Side-chain swaps in a minibinder against a sigma-70 region 4 protein

The target is an RNA polymerase sigma-70 region 4 domain-containing protein from Virgibacillus sp. SK37, possibly just one domain of it: MGKRCVDIIEPRLERKDIINFLDLIDSQYSPNYKPQIGRMKPYWKLLKKENMDETEYKSFLYIYSHLKDILSERERFILDSIYGVSGEFLNDTQVAKILNISNSRVGQIRRKAERKLGKKLLELYDEVI

The starting binder has 63 residues: QPSFAEYDAMSEEEKRQYEIRRLIRRIRITIRELREAGPSNIIDRQFYIRRIREYIAELRALL

Modelled complex:
Amino acid sequence: MGKRCVDIIEPRLERKDIINFLDLIDSQYSPNYKPQIGRMKPYWKLLKKENMDETEYKSFLYIYSHLKDILSERERFILDSIYGVSGEFLNDTQVAKILNISNSRVGQIRRKAERKLGKKLLELYDEVI
Amino acid sequence: QPSFAEYDAMSEEEKRQYEIRRLIRRIRITIRELREAGPSNIIDRQFYIRRIREYIAELRALL
């Protein structure tokens, strides 16, 4: 009764693509996860206009596009903006200005959303990982 | 449901149809979130309404 009832459309996913997604968002649910303080997310080198035709970016977006239905609209807006869904890539500061919240708050929401994505991906594809 | 490789290999028409289905689903989810937010949070409601309009515009461009 009280749980969120949104299910995703579940594509077939290969292990390499799942692991790469989890590694790119620095998810604690990755088998490669190593906790580190203050490091930049690995995806910063990927999430750029010059990489939009790269298979790694397309795979990242394919997985994200299916998982994002579990997120709130504010969470989706933040990640859509940062991941370049519209073709434009915004940073936390630009998103913060649009939402009229602090840069720190954008980062908190982004990290919470990415934890949800990693957890859901593990739950749905545990047998593949 | 298709793997990434299968999706990437689809024709543009097949991709368009797949994306239409997922966008319609997302619009329904966002409308539900708007209803659940309640009437007292006027700023959040305006944000949801704007996002729904943007999704509908995107859907029209795919149709």

The binder's opening loop and first helix lie against target residues Ile9 to Arg12 and a helical patch from Thr55 to Tyr62. Its second helix crosses the target's Ile9, His66 and Asp69 and reaches Arg76, while its third meets the region around Glu73. Every structure and binding outcome here is a computer prediction, with nothing measured. Each mutant is compared with the template, the best design up to that point.

What happens with P2Y, in the binder's opening loop, where the backbone of Pro2 hydrogen-bonds to the target's Tyr62?

Prediction: The mutant scores below the template and cannot be placed reliably on the target. Tyrosine has a backbone carbonyl too, so proline may contribute by holding the loop in shape.

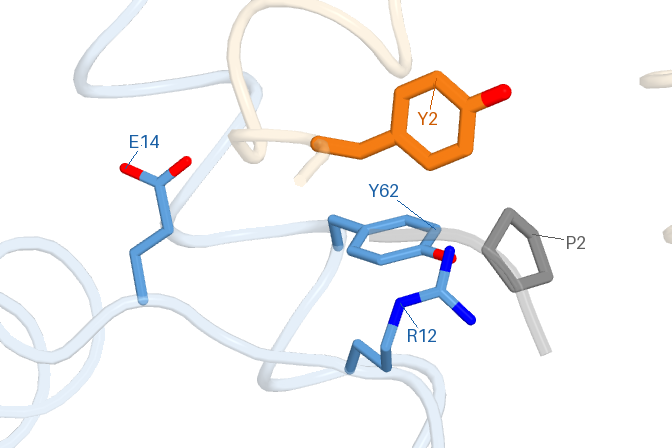
P2Y near target Arg12, Glu14 and Tyr62, overlaid on the template's pose, with the old side chain gray, the new one orange and target residues blue. These views use one predicted model apiece and draw its polar contacts as dashes; the text counts only contacts that most of the models share.

The binder's Thr30, in the second helix, rests against the target's Glu73 and hydrogen-bonds to its Arg76. How does T30E fare?

Prediction: The swap is predicted to weaken binding, and the pose is uncertain. Glutamate could pair with Arg76, but its extra length and repulsion from Glu73 probably outweigh that.

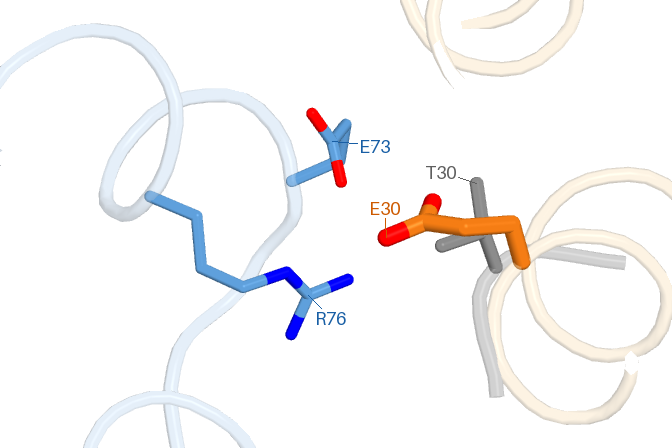
T30E overlaid on the template's pose, with target Glu73 and Arg76.

What about Q1M with P2D? The binder's Gln1 lies along target Ile9, Glu10 and Pro11 and makes a backbone hydrogen bond to Arg12, while Pro2 bonds to target Tyr62.

Prediction: The pair is predicted to be harmful. No dependable pose emerges, and although losing proline may again loosen the loop, either swap could be responsible.

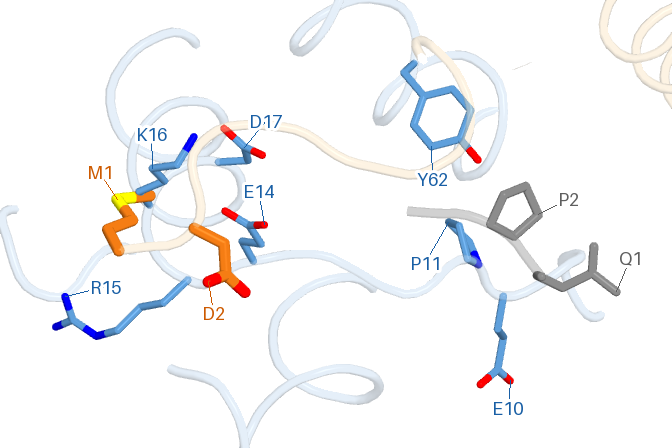
Q1M and P2D on the template's pose, with target Glu10, Pro11, Glu14 to Asp17 and Tyr62.

The binder's loop residue Ser3 touches target Arg12. Its Arg22, in the second helix, contacts target Ile9 and His66 and hydrogen-bonds to Ser65. What do S3K and R22I do together?

Prediction: This mutant scores far below the template, with no trustworthy placement. Lysine may repel Arg12, or isoleucine, branched close to the backbone, may suit this helix position poorly. The two effects cannot be separated.

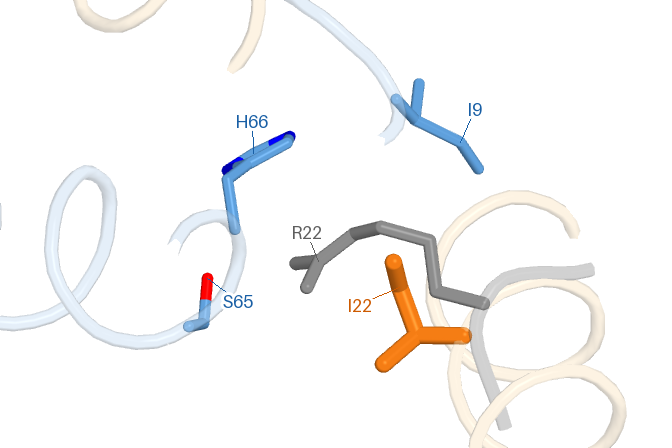
R22I on the template's pose, with target Ile9, Ser65 and His66.

In the binder's third helix, Tyr55 leans on the target's Glu73 and hydrogen-bonds to it. What follows from Y55H?

Prediction: The swap is predicted to strengthen binding, and it enters the template. His55 keeps the hydrogen bond, and far away the binder's Gln1 now bonds backbone to backbone with target Arg12. The smaller polar ring may fit more comfortably beside Glu73.

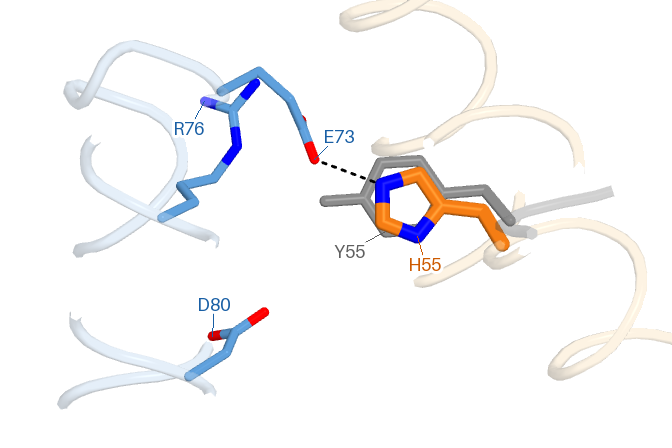
Y55H with target Glu73, Arg76 and Asp80.

Asp8, in the binder's first helix, only grazes the target's Lys58. What should we expect of D8Y?

Prediction: Binding is predicted to weaken greatly, and the pose becomes unreliable. So faint a contact does not explain this, though a lost attraction to Lys58 or crowding by the ring might.

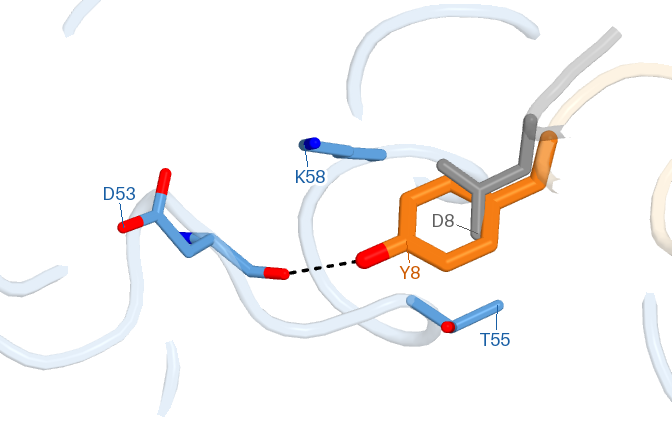
D8Y with target Asp53, Thr55 and Lys58.

Phe4, in the binder's first helix, nestles among target Thr55, Lys58, Ser59 and Tyr62. Arg51, in its third, lies against target Glu73 and Phe77 and forms salt bridges with Glu73 and Asp80. How do F4S and R51M fare together?

Prediction: They score far below the template, with no clear docking position. An aromatic contact and a charged one disappear at once, so this mutant cannot tell us which matters more.

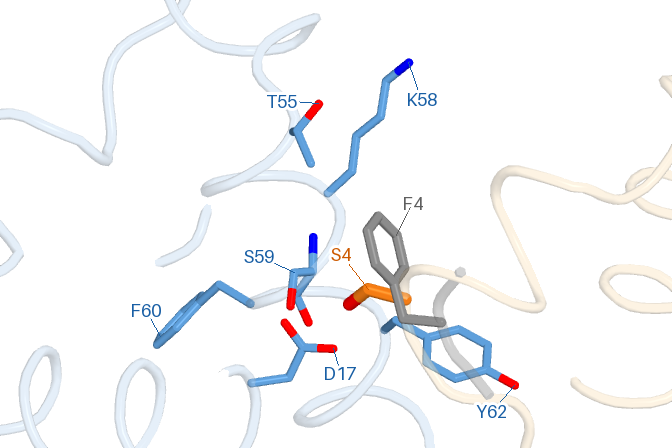
F4S on the template's pose, with target Asp17, Thr55, Lys58, Ser59, Phe60 and Tyr62.

What comes of E6Q with E33S? The binder's Glu6, in the first helix, forms a salt bridge with target Arg12. Its Glu33, in the second, forms one with target Arg76 but sits near the like-charged Glu73.

Prediction: The combination is predicted to be harmful. The binder shifts, leaving Gln6 just brushing target Arg12 and Ser33 just brushing target Val6. Its Arg51 gains a salt bridge to target Asp69, but its opening loop loses contacts with Ile9 and Arg12. One or both original bridges probably help keep the binder aligned.

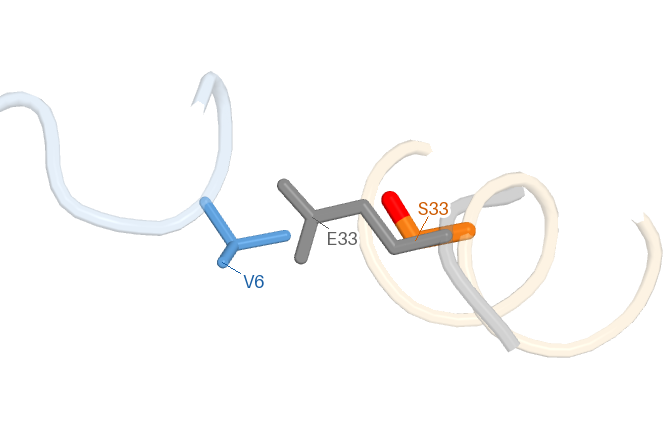
E33S beside target Val6, with the old binder overlaid on the new pose.

The binder's Ser40 sits in a loop with no lasting target contact, while its third-helix Asp44 forms a salt bridge with target Arg74. Where do S40N and D44E take us?

Prediction: The mutant scores above the template, and both swaps are carried forward. Asn40 also lacks a lasting contact, and Glu44 hardly reaches Arg74. The contacts do not explain the gain, and neither swap can be credited alone.

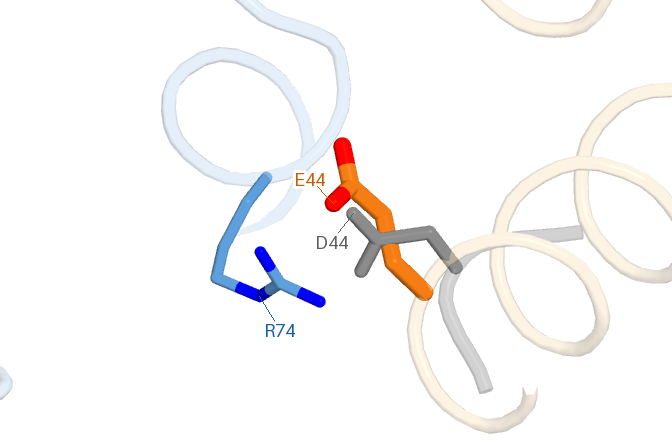
D44E with target Arg74.

Ile29, in the binder's second helix, presses against target Val6 and Asp69. What does I29V, one carbon shorter, do?

Prediction: It is predicted to be very harmful. Val29 merely skims target Asp7. The binder gains a salt bridge from Asp8 to target Lys58 and packing from Arg26 to target Asp69, but its Tyr18 loses hold of target Tyr62 and its Gln1 loses the backbone pairing with target Arg12. Isoleucine's reach may help seat the whole helix.

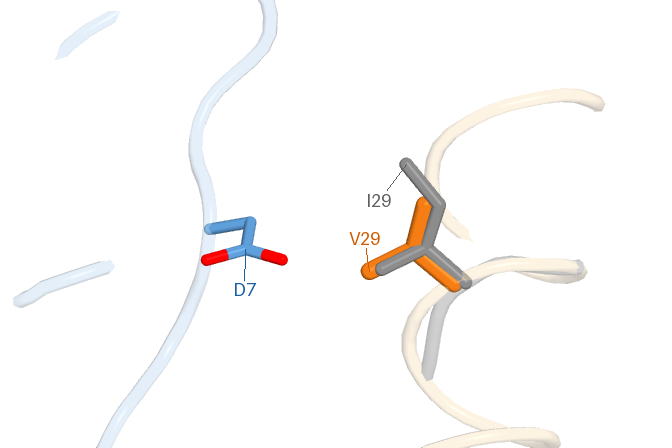
I29V beside target Asp7, with the old binder overlaid on the new pose.

And F4N, which puts a small amide where the binder's ring meets target Thr55, Lys58, Ser59 and Tyr62?

Prediction: The mutant scores far below the template, and its position is unresolved. Asparagine probably cannot replace the broad nonpolar face that phenylalanine offers this patch.

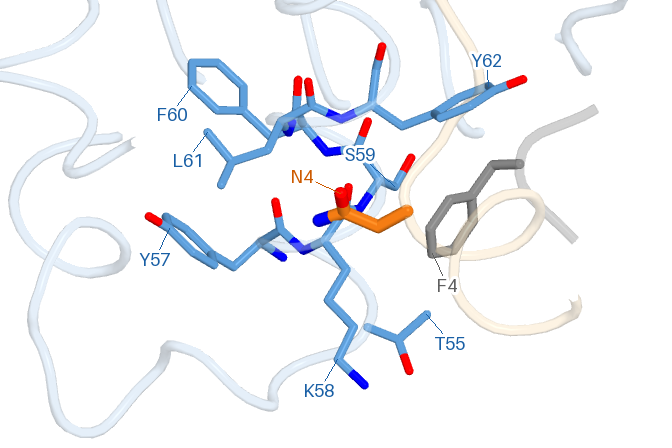
F4N on the template's pose, with target Thr55 and Tyr57 to Tyr62.

In the current template, the binder's Arg22 touches target His66, hydrogen-bonds to the Ser65 backbone and forms a salt bridge with Asp69. How does R22L compare?

Prediction: The swap is predicted to strengthen binding greatly and joins the template. Leu22 settles against target Ile9 and His66. The binder's Arg25 gains packing with target Ile8, and its Arg26 and Thr30 gain hydrogen bonds to the Ser65 backbone and Arg76, although some contacts with target Val6, Tyr62 and Phe77 go.

Leucine probably suits the nonpolar surface here while easing charge crowding among the binder's arginines. The earlier isoleucine branches differently and came with S3K, so it does not contradict this reading.

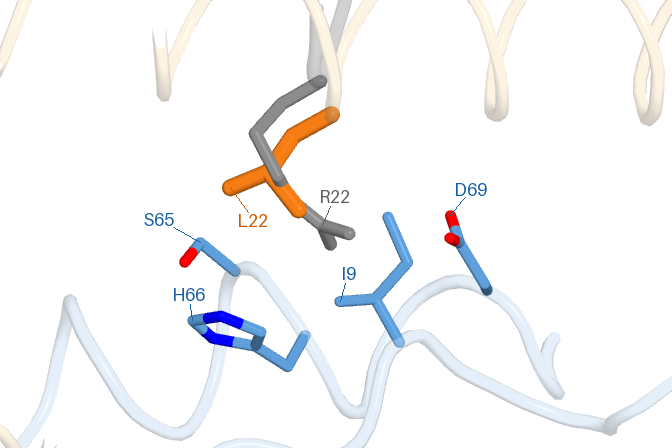
R22L with target Ile9, Ser65, His66 and Asp69.

One turn along, the binder's Arg26 bonds to the target's Ser65 backbone, lies against Lys68 and pairs with Asp69, close to the positive charges of Lys68 and Arg76. What does R26P do?

Prediction: It scores far below the template and yields no credible pose. Proline cannot make arginine's polar contacts and probably distorts the helix as well.

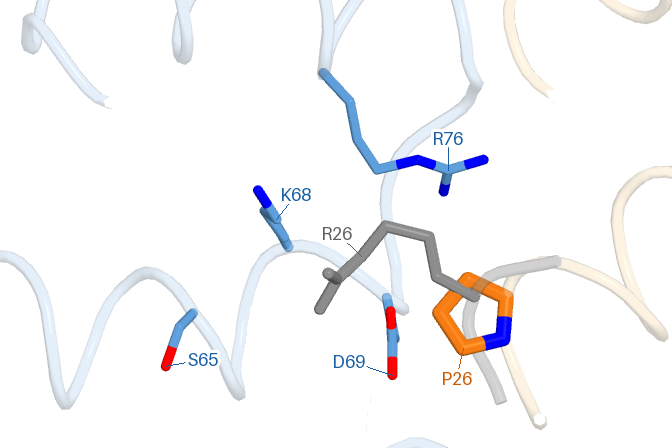
R26P on the template's pose, with target Ser65, Lys68, Asp69 and Arg76.

What about F4S by itself, replacing the binder's ring on the target's Thr55 to Tyr62 patch while Arg51 stays?

Prediction: Binding is predicted to weaken sharply. The binder adopts a different pose, with Ser4 hydrogen-bonding to the backbone of target Gly38. This suggests that Phe4 anchors the original arrangement, and leaves the separate effect of R51M unknown.

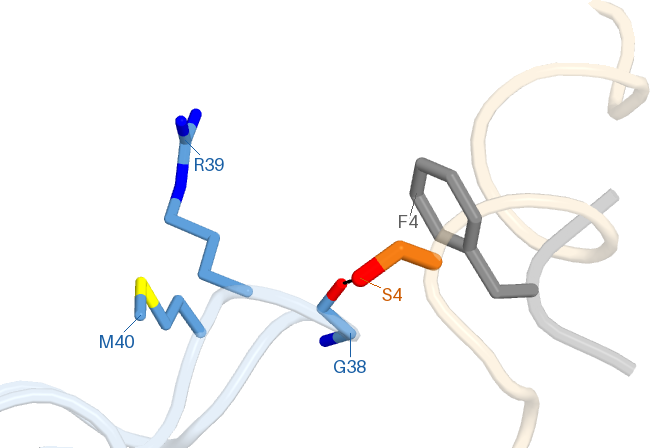
F4S with target Gly38, Arg39 and Met40, the old binder overlaid on the new pose.

The binder's Tyr18, in the second helix, contacts target Tyr62 and His66 and hydrogen-bonds to the latter. What happens when Y18F removes its hydroxyl?

Prediction: The mutant scores below the template. Phe18 keeps both packing partners but lacks the hydrogen bond. The binder's Gln1 now engages His66 and its Arg26 touches target Arg76, while its Leu22, Arg25 and Thr30 lose contacts. The hydroxyl probably helps position the helix.

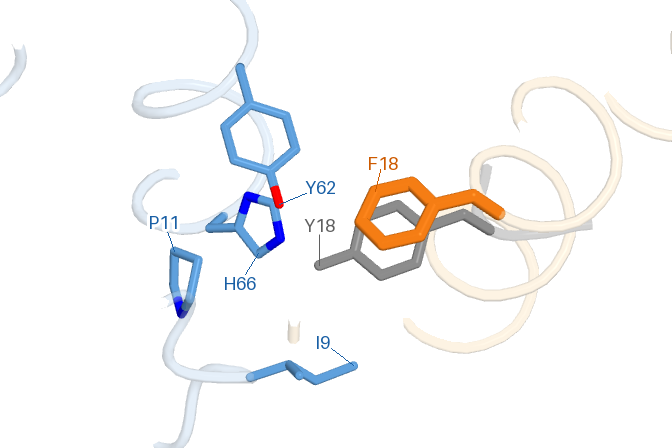
Y18F with target Ile9, Pro11, Tyr62 and His66.

How does L22S fare, where the binder's leucine rests against target Ile9 and His66?

Prediction: The swap is predicted to be very harmful. Ser22 makes no stable contact, and the binder's Arg25 leaves target Ile8, though its Tyr18 regains a hydrogen bond to target Tyr62. Serine is uncharged too, so leucine's advantage likely depends on its nonpolar bulk and shape.

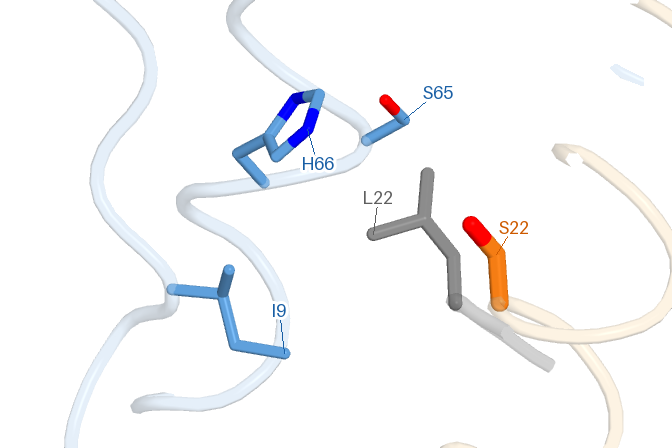
L22S with target Ile9, Ser65 and His66.

What does a small side chain do in P2S, at the binder proline whose backbone bonds to target Tyr62?

Prediction: This mutant scores far below the template, with no convincing pose. Since both small serine and large tyrosine do worse, proline's stiffness is a likelier explanation than size.

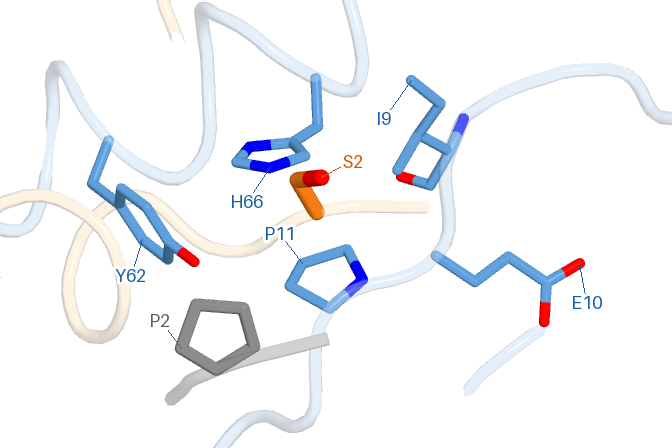
P2S on the template's pose, with target Ile9, Glu10, Pro11, Tyr62 and His66.

The best design carries R22L, S40N, D44E and Y55H. It scores far above the start and has a confidently predicted interface: QPSFAEYDAMSEEEKRQYEIRLLIRRIRITIRELREAGPNNIIERQFYIRRIREHIAELRALL

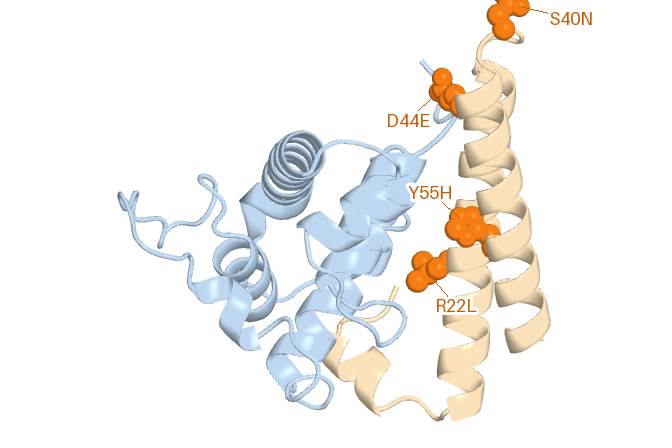
The final complex, with the target pale blue, the binder pale orange and the side chains changed by R22L, S40N, D44E and Y55H as orange spheres.

What, then, does this target want? The predictions favor well-fitted nonpolar side chains at several binder positions: Phe4 on the target's Thr55 to Tyr62 patch, Leu22 against Ile9 and His66, and Ile29 beside Asp69. They also favor a rigid Pro2 in the binder's opening loop and a Tyr18 whose hydroxyl reaches target His66.

On the charged surface, the favored binder pairs Arg25 and Arg26 with target Asp69 and surrounds target Glu73 with Thr30, Phe47, Tyr48, Arg51 and His55, though not all of these are tested singly. Keeping its Glu6 and Glu33 opposite target Arg12 and Arg76 is supported only as a pair, as is adding Asn40 and Glu44.

The predictions argue against small polar residues at binder positions 4 and 22, valine at 29, glutamate at 30, tyrosine at 8 and proline at 26. They also caution against judging by salt bridges alone, since the largest predicted gain trades one for a nonpolar contact.